The target, a winged helix-turn-helix domain-containing protein from Gammaproteobacteria, has the sequence: MVEQYWVGDFFVDLSRNQISHQGECQTLAPKALAVLTCLAQNQGKVISLDTLLDTVWPDTVVSPNTLQRSIAQLRKALGDDGKVQGYIQTHAKKGYSLECEVRWGSKRAS

The starting binder, a nanobody of 113 residues, has the sequence: QVQLQESGGGLVQPGGSLRLSCAASGTRIRGGLYGWYRQAPGKERELVASILFRDNTHYAESVEGRFTISRDNVKNTLYLQMNSLKPEDTAMYYCRDFVNDSWGQGTQVTVSS

Predicted complex (target, then binder):
Amino acid sequence: MVEQYWVGDFFVDLSRNQISHQGECQTLAPKALAVLTCLAQNQGKVISLDTLLDTVWPDTVVSPNTLQRSIAQLRKALGDDGKVQGYIQTHAKKGYSLECEVRWGSKRAS
Amino acid sequence: QVQLQESGGGLVQPGGSLRLSCAASGTRIRGGLYGWYRQAPGKERELVASILFRDNTHYAESVEGRFTISRDNVKNTLYLQMNSLKPEDTAMYYCRDFVNDSWGQGTQVTVSS
Repeated sequence: MVEQYWVGDFFVDLSRNQISHQGECQTLAPKALAVLTCLAQNQGKVISLDTLLDTVWPDTVVSPNTLQRSIAQLRKALGDDGKVQGYIQTHAKKGYSLECEVRWGSKRAS
Repeated sequence: QVQLQESGGGLVQPGGSLRLSCAASGTRIRGGLYGWYRQAPGKERELVASILFRDNTHYAESVEGRFTISRDNVKNTLYLQMNSLKPEDTAMYYCRDFVNDSWGQGTQVTVSS
């Protein structure tokens, strides 16, 4: 059943709007998780700003700042404090990519 | 304000078919992630089908091959086609918008001879 997937060691549960790691759970904004899901479905590929905006907010006029805030929330939840090697990579003037292994499926055994 | 309204439930014999609909207002089906859940009396609510971006679909093992989730972006409606129905499929069926964390009120499906 795929409402759940792994981004590296982080478990994503869309049904609960949660990311968990080492027994700790965080609730994220639904639109932030939608952005993560789009990146995860395209793991390893650079997804343009316009594509992300059209995919997650298809009939709403939102600014790039809205997307940037979602990316910041995701980076914080994935333990990426802005250092060199995070899971979400910014490609200046191009977009974002998820550079982490994605495994679709149920929560791992503890 | 997002509102989801299920319809299409009813009484059907084993082996029969039903198509459930979930009409959305206040949001666009095209930009969302959706699921169909069911809850039988005395049991926990369970996800039976989900649809991700670009209509990437996933199913619970118990319904795979028999149920099909789909959406019509023009009608702004989510569907669940249920074929080869079994008594074990008897439940209240709910649609959910994962992105806006919204639920419908449910539609009853009853499979009995």

The site spans the target's N-terminal residues M1 to E3, helical surfaces around S15, P30 to N42 and T55, the strand residue W104, and a loop bearing P58 and D59. The nanobody meets it with all three CDR loops and part of its framework. Residues are numbered sequentially along each chain, without an antibody numbering scheme. Every structure and binding effect described here is computed, and none has been measured.

## Step 1: position 53

Binding with F to Y at position 53 is predicted to worsen. In the starting design, this CDR2 phenylalanine rests against the target's A34, C38 and T55, and its backbone hydrogen-bonds to Q41. The variant cannot be placed reliably on the target. Tyrosine adds only a hydroxyl, which suggests that this largely nonpolar patch accommodates a polar ring tip poorly.

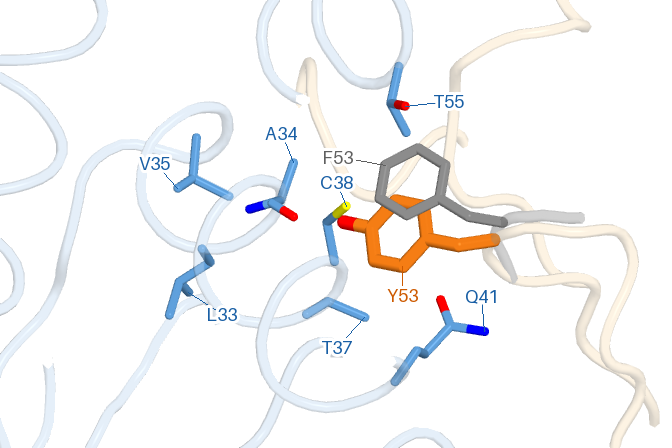
F to Y at position 53, laid onto the earlier pose near target A34, C38, Q41 and T55, with the old side chain gray, the new one orange and target residues blue. Here and below, any dashes link polar atoms that lie close in one sampled model; the text goes by what most predictions agree on, which may be fewer bonds.

## Step 2: position 50

If S to T at position 50 goes ahead, the running best is expected to be far outperformed as a binder. The CDR2 serine only grazes the target's M1 and V2, whereas threonine settles against V2. Its extra methyl group plausibly fills a gap beside the valine while retaining the hydroxyl. T50 is carried forward.

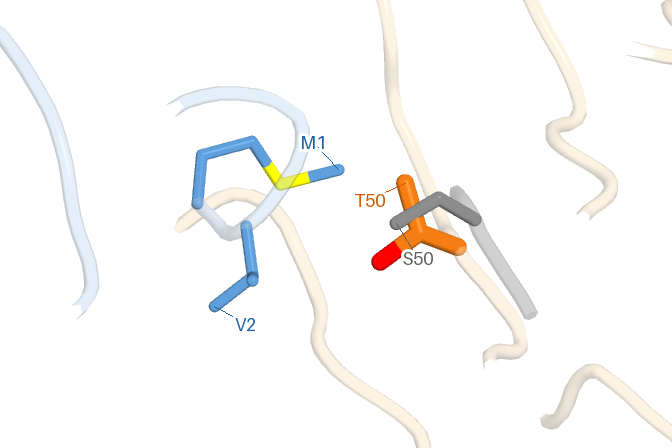
S to T at position 50, with target M1 and V2.

## Step 3: positions 52 and 96

With L to E at position 52 and R to S at position 96, predicted engagement with the target fades sharply. The binder's L52 lies against target Q41 and W104, while its R96, in CDR3, contacts target S15 and hydrogen-bonds to that residue's backbone. The variant has no dependable pose. A charge beside the tryptophan and a side chain too short to reach S15 could each be responsible.

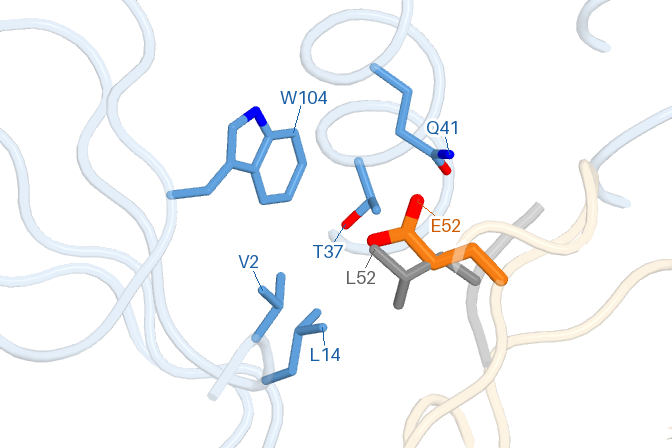
L to E at position 52, laid onto the earlier pose near target Q41 and W104.

## Step 4: position 53

F to E at position 53 is worth a look, because it greatly impairs predicted binding. The phenylalanine covers target A34, C38, Q41 and T55, and with glutamate no convincing complex emerges. This lone swap removes the ring and brings a carboxylate to a patch with no positive partner, where shedding its water would probably be costly.

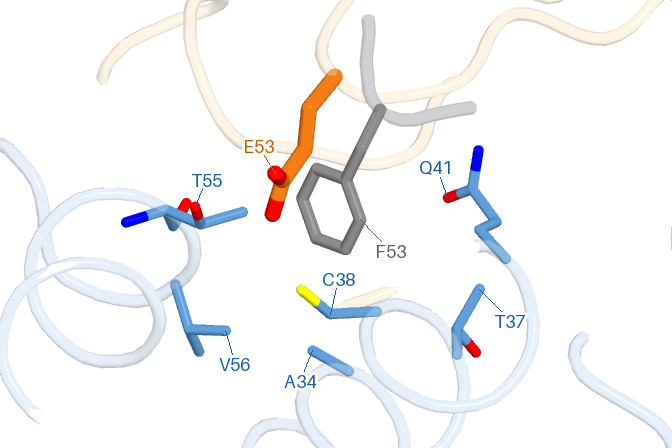
F to E at position 53, laid onto the earlier pose near target A34, C38, Q41 and T55.

## Step 5: positions 50 and 98

Binding with T to L at position 50 and F to Y at position 98 improves in the prediction. Leucine keeps the contact with target V2 and extends to E3. In CDR3, tyrosine preserves the phenylalanine's contacts with target L14 and S15 and turns simple contact with E3 into a hydrogen bond. A hydroxyl suits that acidic neighbour, although the two swaps cannot be credited separately. Both join the running best.

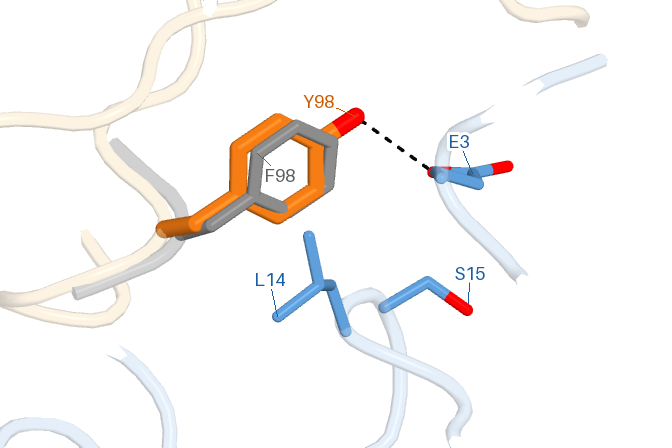
F to Y at position 98, with target E3, L14 and S15.

## Step 6: positions 31 and 98

If G to Y at position 31 and Y to S at position 98 go ahead, the running best is expected to remain much the better binder. The variant's placement is uncertain. The CDR1 glycine sits just within reach of target T55, V56 and P58, where a large ring may not fit. Serine at 98, meanwhile, is probably too short to span target E3, L14 and S15 as tyrosine does.

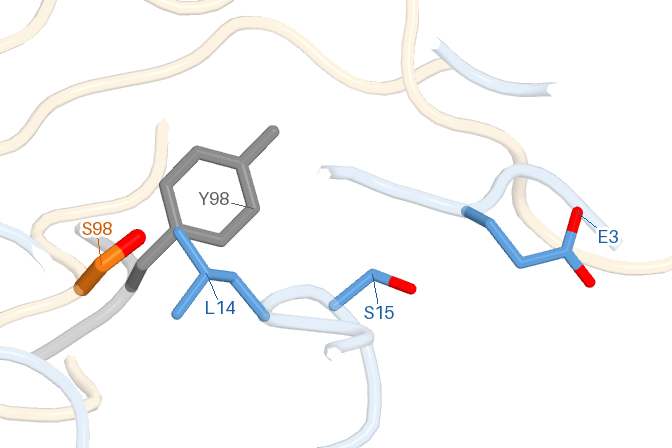
Y to S at position 98, with target E3, L14 and S15.

## Step 7: positions 33 and 53

The variant with L to F at position 33 and F to Q at position 53 likely engages the target far more weakly, by the computed result. The binder's new F33 still touches target L14 but trades T37 for A34. Q53 hydrogen-bonds to target Q41 and the backbone of A34 and still meets T55, but loses C38. Polar bonds may be a poor substitute for the buried ring, though the bulkier residue at 33 could also contribute.

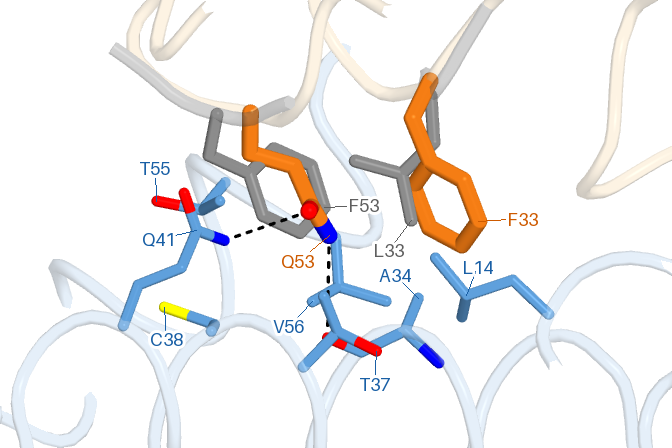
F to Q at position 53 and L to F at position 33, with target L14, A34, T37, C38, Q41 and T55.

## Step 8: positions 30 and 96

R to E at position 30 with R to H at position 96 merits attention, because the pair severely impairs modelled binding. In the running best, the binder's R30 forms salt bridges with target D54 and D59, so a glutamate there would be expected to meet repulsion. Histidine at 96 lacks arginine's reach toward the backbone of target S15. No trustworthy pose is available to distinguish these explanations.

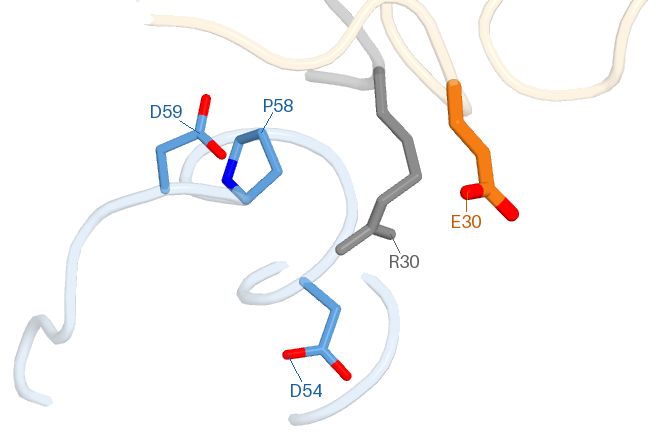
R to E at position 30, with target D54, P58 and D59.

## Step 9: position 99

Binding with V to P at position 99 is predicted to worsen greatly. Proline keeps the valine's contact with target K31 and adds A34, while the binder's N100 gains a hydrogen bond to K31 and its D101 reaches target P30. However, binder L33 loses target L14, and binder Y98 loses S15. These contacts alone do not explain so large a decline; proline may force CDR3 into a less favorable shape.

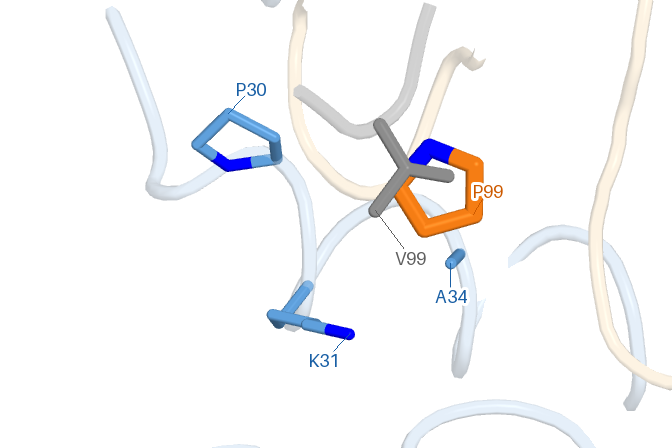
V to P at position 99, with target P30, K31 and A34.

## Step 10: positions 52 and 59

If L to H at position 52 and Y to I at position 59 go ahead, the running best stays far ahead in predicted binding. The variant finds no well-defined position on the target. Histidine is more polar and rigid than leucine and may fit badly against target Q41 and W104. The binder's Y59 only brushes target M1, but replacing it could disturb the nanobody itself.

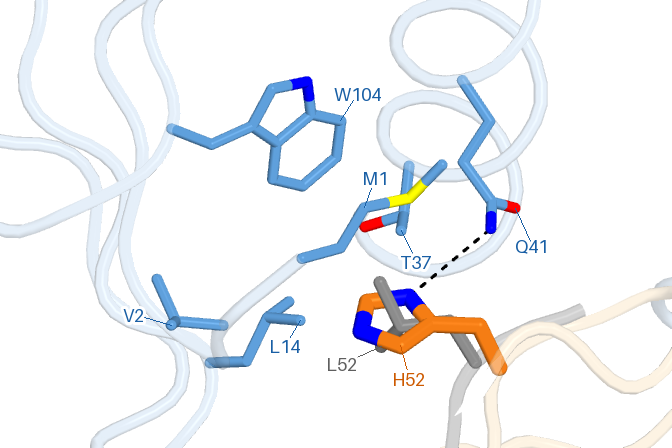
L to H at position 52, with target V2, Q41 and W104.

## Step 11: positions 53, 58 and 98

With F to I at position 53, H to F at position 58 and Y to F at position 98, computed engagement falls steeply. The binding geometry is unresolved. Isoleucine is nonpolar but cannot copy the flat ring over target A34, C38 and T55. Phenylalanine at 58 puts a larger ring beside target V2, and at 98 it lacks the hydroxyl that bonds to E3. Any of these might account for the loss.

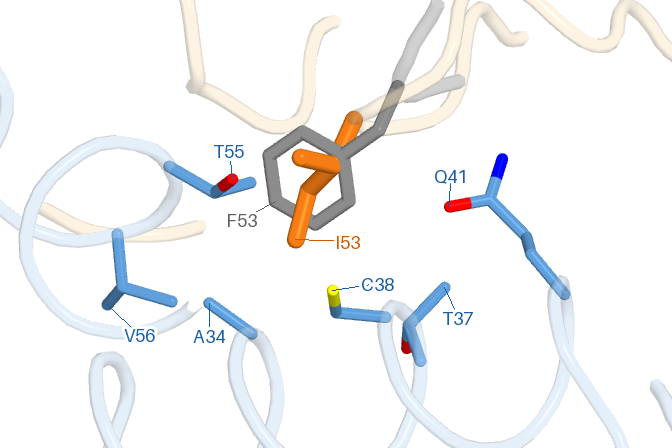
F to I at position 53, with target A34, C38, Q41 and T55.

## Step 12: positions 54 and 58

R to Y at position 54 with H to S at position 58 is worth a look, because the pair improves predicted binding. Like the arginine, the binder's Y54 hydrogen-bonds to target N42, and it also lies against Q41. Serine maintains the histidine's contact with target V2 using less bulk. The added ring contact is a plausible source of the gain, but neither swap is tested alone. Both are retained.

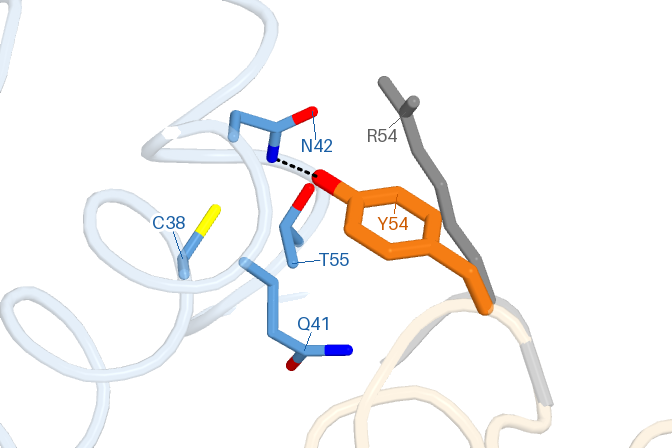
R to Y at position 54, with target Q41 and N42.

## Step 13: positions 30, 53 and 96

Binding with R to T at position 30, F to Y at position 53 and R to M at position 96 worsens markedly in the model. Threonine gives up the salt bridges to target D54 and D59 and only skims T55 and P58. Methionine makes no lasting contact, so the bond to target S15 disappears. Y53 keeps most of the phenylalanine's contacts but loses target T37. Elsewhere, binder S58 leaves target V2, and binder Y98 no longer bonds to E3. The lost polar interactions probably matter, although Y53 is already unfavorable alone in step 1.

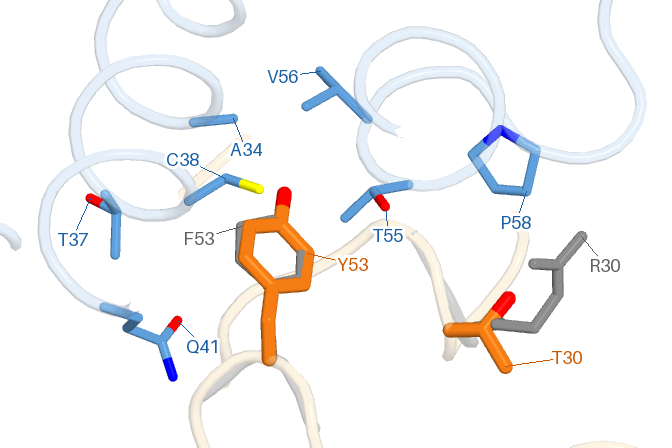
F to Y at position 53 and R to T at position 30, with target A34, C38, T55 and P58.

## Step 14: positions 28, 31 and 56

If R to M at position 28, G to T at position 31 and N to T at position 56 go ahead, the running best is predicted to be outperformed. Methionine exchanges a salt bridge with target D59 for close contact with P58 and D59. Where glycine made only a glancing approach, T31 nestles against target T55 and P58 and hydrogen-bonds to the T55 backbone. Position 56 remains at the fringe of target Q41.

Binder L52, S58 and D101 also gain contacts with target V2, M1 and P30, respectively, while binder Y98 loses S15. A snugger CDR1 may explain the improvement, though no single swap is isolated. All three are carried forward.

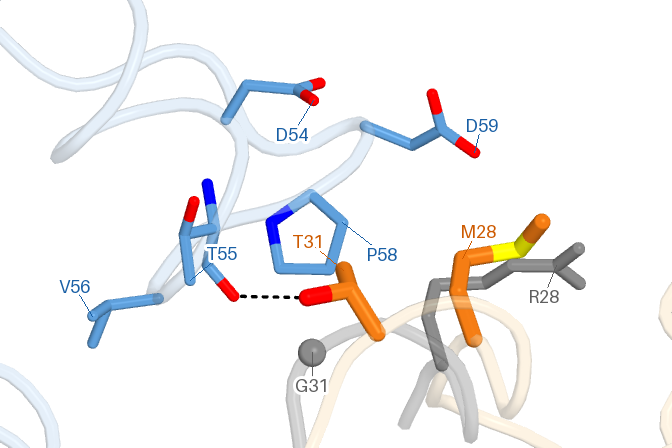
G to T at position 31 and R to M at position 28, with target T55, P58 and D59.

## Step 15: positions 33 and 50

The variant with L to T at position 33 and L to N at position 50 is predicted to engage the target much more weakly. The binder's L33 lies against target A34 and T37, and its L50 against V2 and E3. With both replaced, no credible pose remains. The more polar side chains probably cover these surfaces less well, consistent with the earlier gains when position 50 acquires nonpolar bulk.

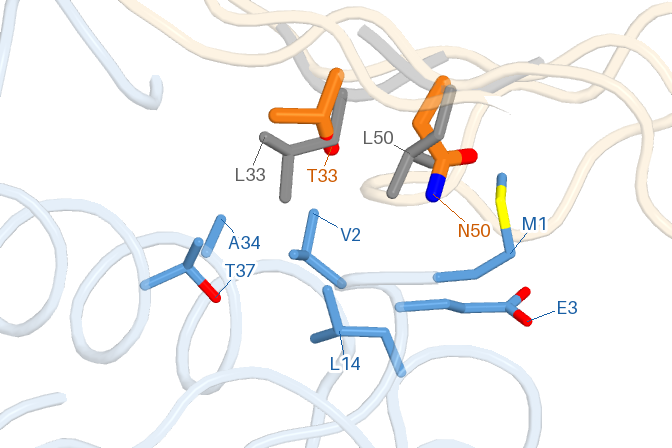
L to T at position 33 and L to N at position 50, laid onto the earlier pose near target V2, E3, A34 and T37.

## Step 16: positions 31 and 53

T to F at position 31 with F to T at position 53 deserves a look, because the pair strongly impairs computed binding. The variant cannot be positioned with confidence. Phenylalanine at 31 cannot supply the hydroxyl for a bond to target T55 and may crowd P58. Threonine at 53 is probably too small for the surface formed by target A34, T37, C38, Q41 and T55.

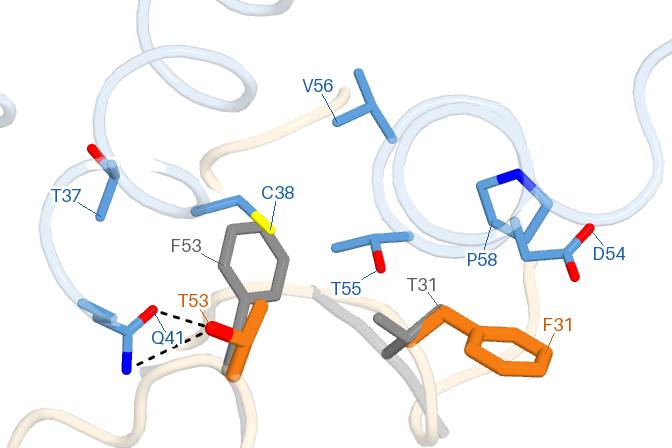
F to T at position 53 and T to F at position 31, with target T37, C38, Q41, T55 and P58.

## What the predictions favor

The best design overall comes from step 14, with the sequence: QVQLQESGGGLVQPGGSLRLSCAASGTMIRTGLYGWYRQAPGKERELVALILFYDTTSYAESVEGRFTISRDNVKNTLYLQMNSLKPEDTAMYYCRDYVNDSWGQGTQVTVSS

It differs from the start at M28, T31, L50, Y54, T56, S58 and Y98. Its predicted binding is far better, and its interface is modelled with confidence.

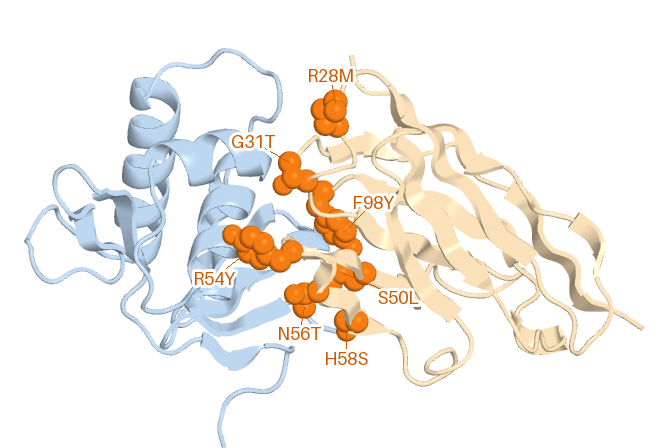
The whole final complex, with the target pale blue, the binder pale orange and side chains that differ from the start as orange spheres.

The predictions favor a nonpolar core. Binder F53 covers the target patch around A34, C38 and T55, and every variant replacing it fares worse, including those with only tyrosine or glutamate introduced. Leucines at binder positions 33, 50 and 52 cover target A34 and T37, V2 and E3, and V2, Q41 and W104, respectively.

Around this core, they favor polar groups with definite partners: binder R30 for target D54, R96 for E3 and the S15 backbone, Y98 for E3, Y54 for N42, and a compact T31 for the T55 backbone. Methionine suits binder position 28, beside target P58, and serine suffices at binder position 58.

The clearest things to avoid are added polarity or charge at binder position 53 and proline at 99. Evidence from combined swaps also argues against large rings at 31, polar residues at 33 or 52, asparagine at 50, and the loss of R30, R96 or Y98.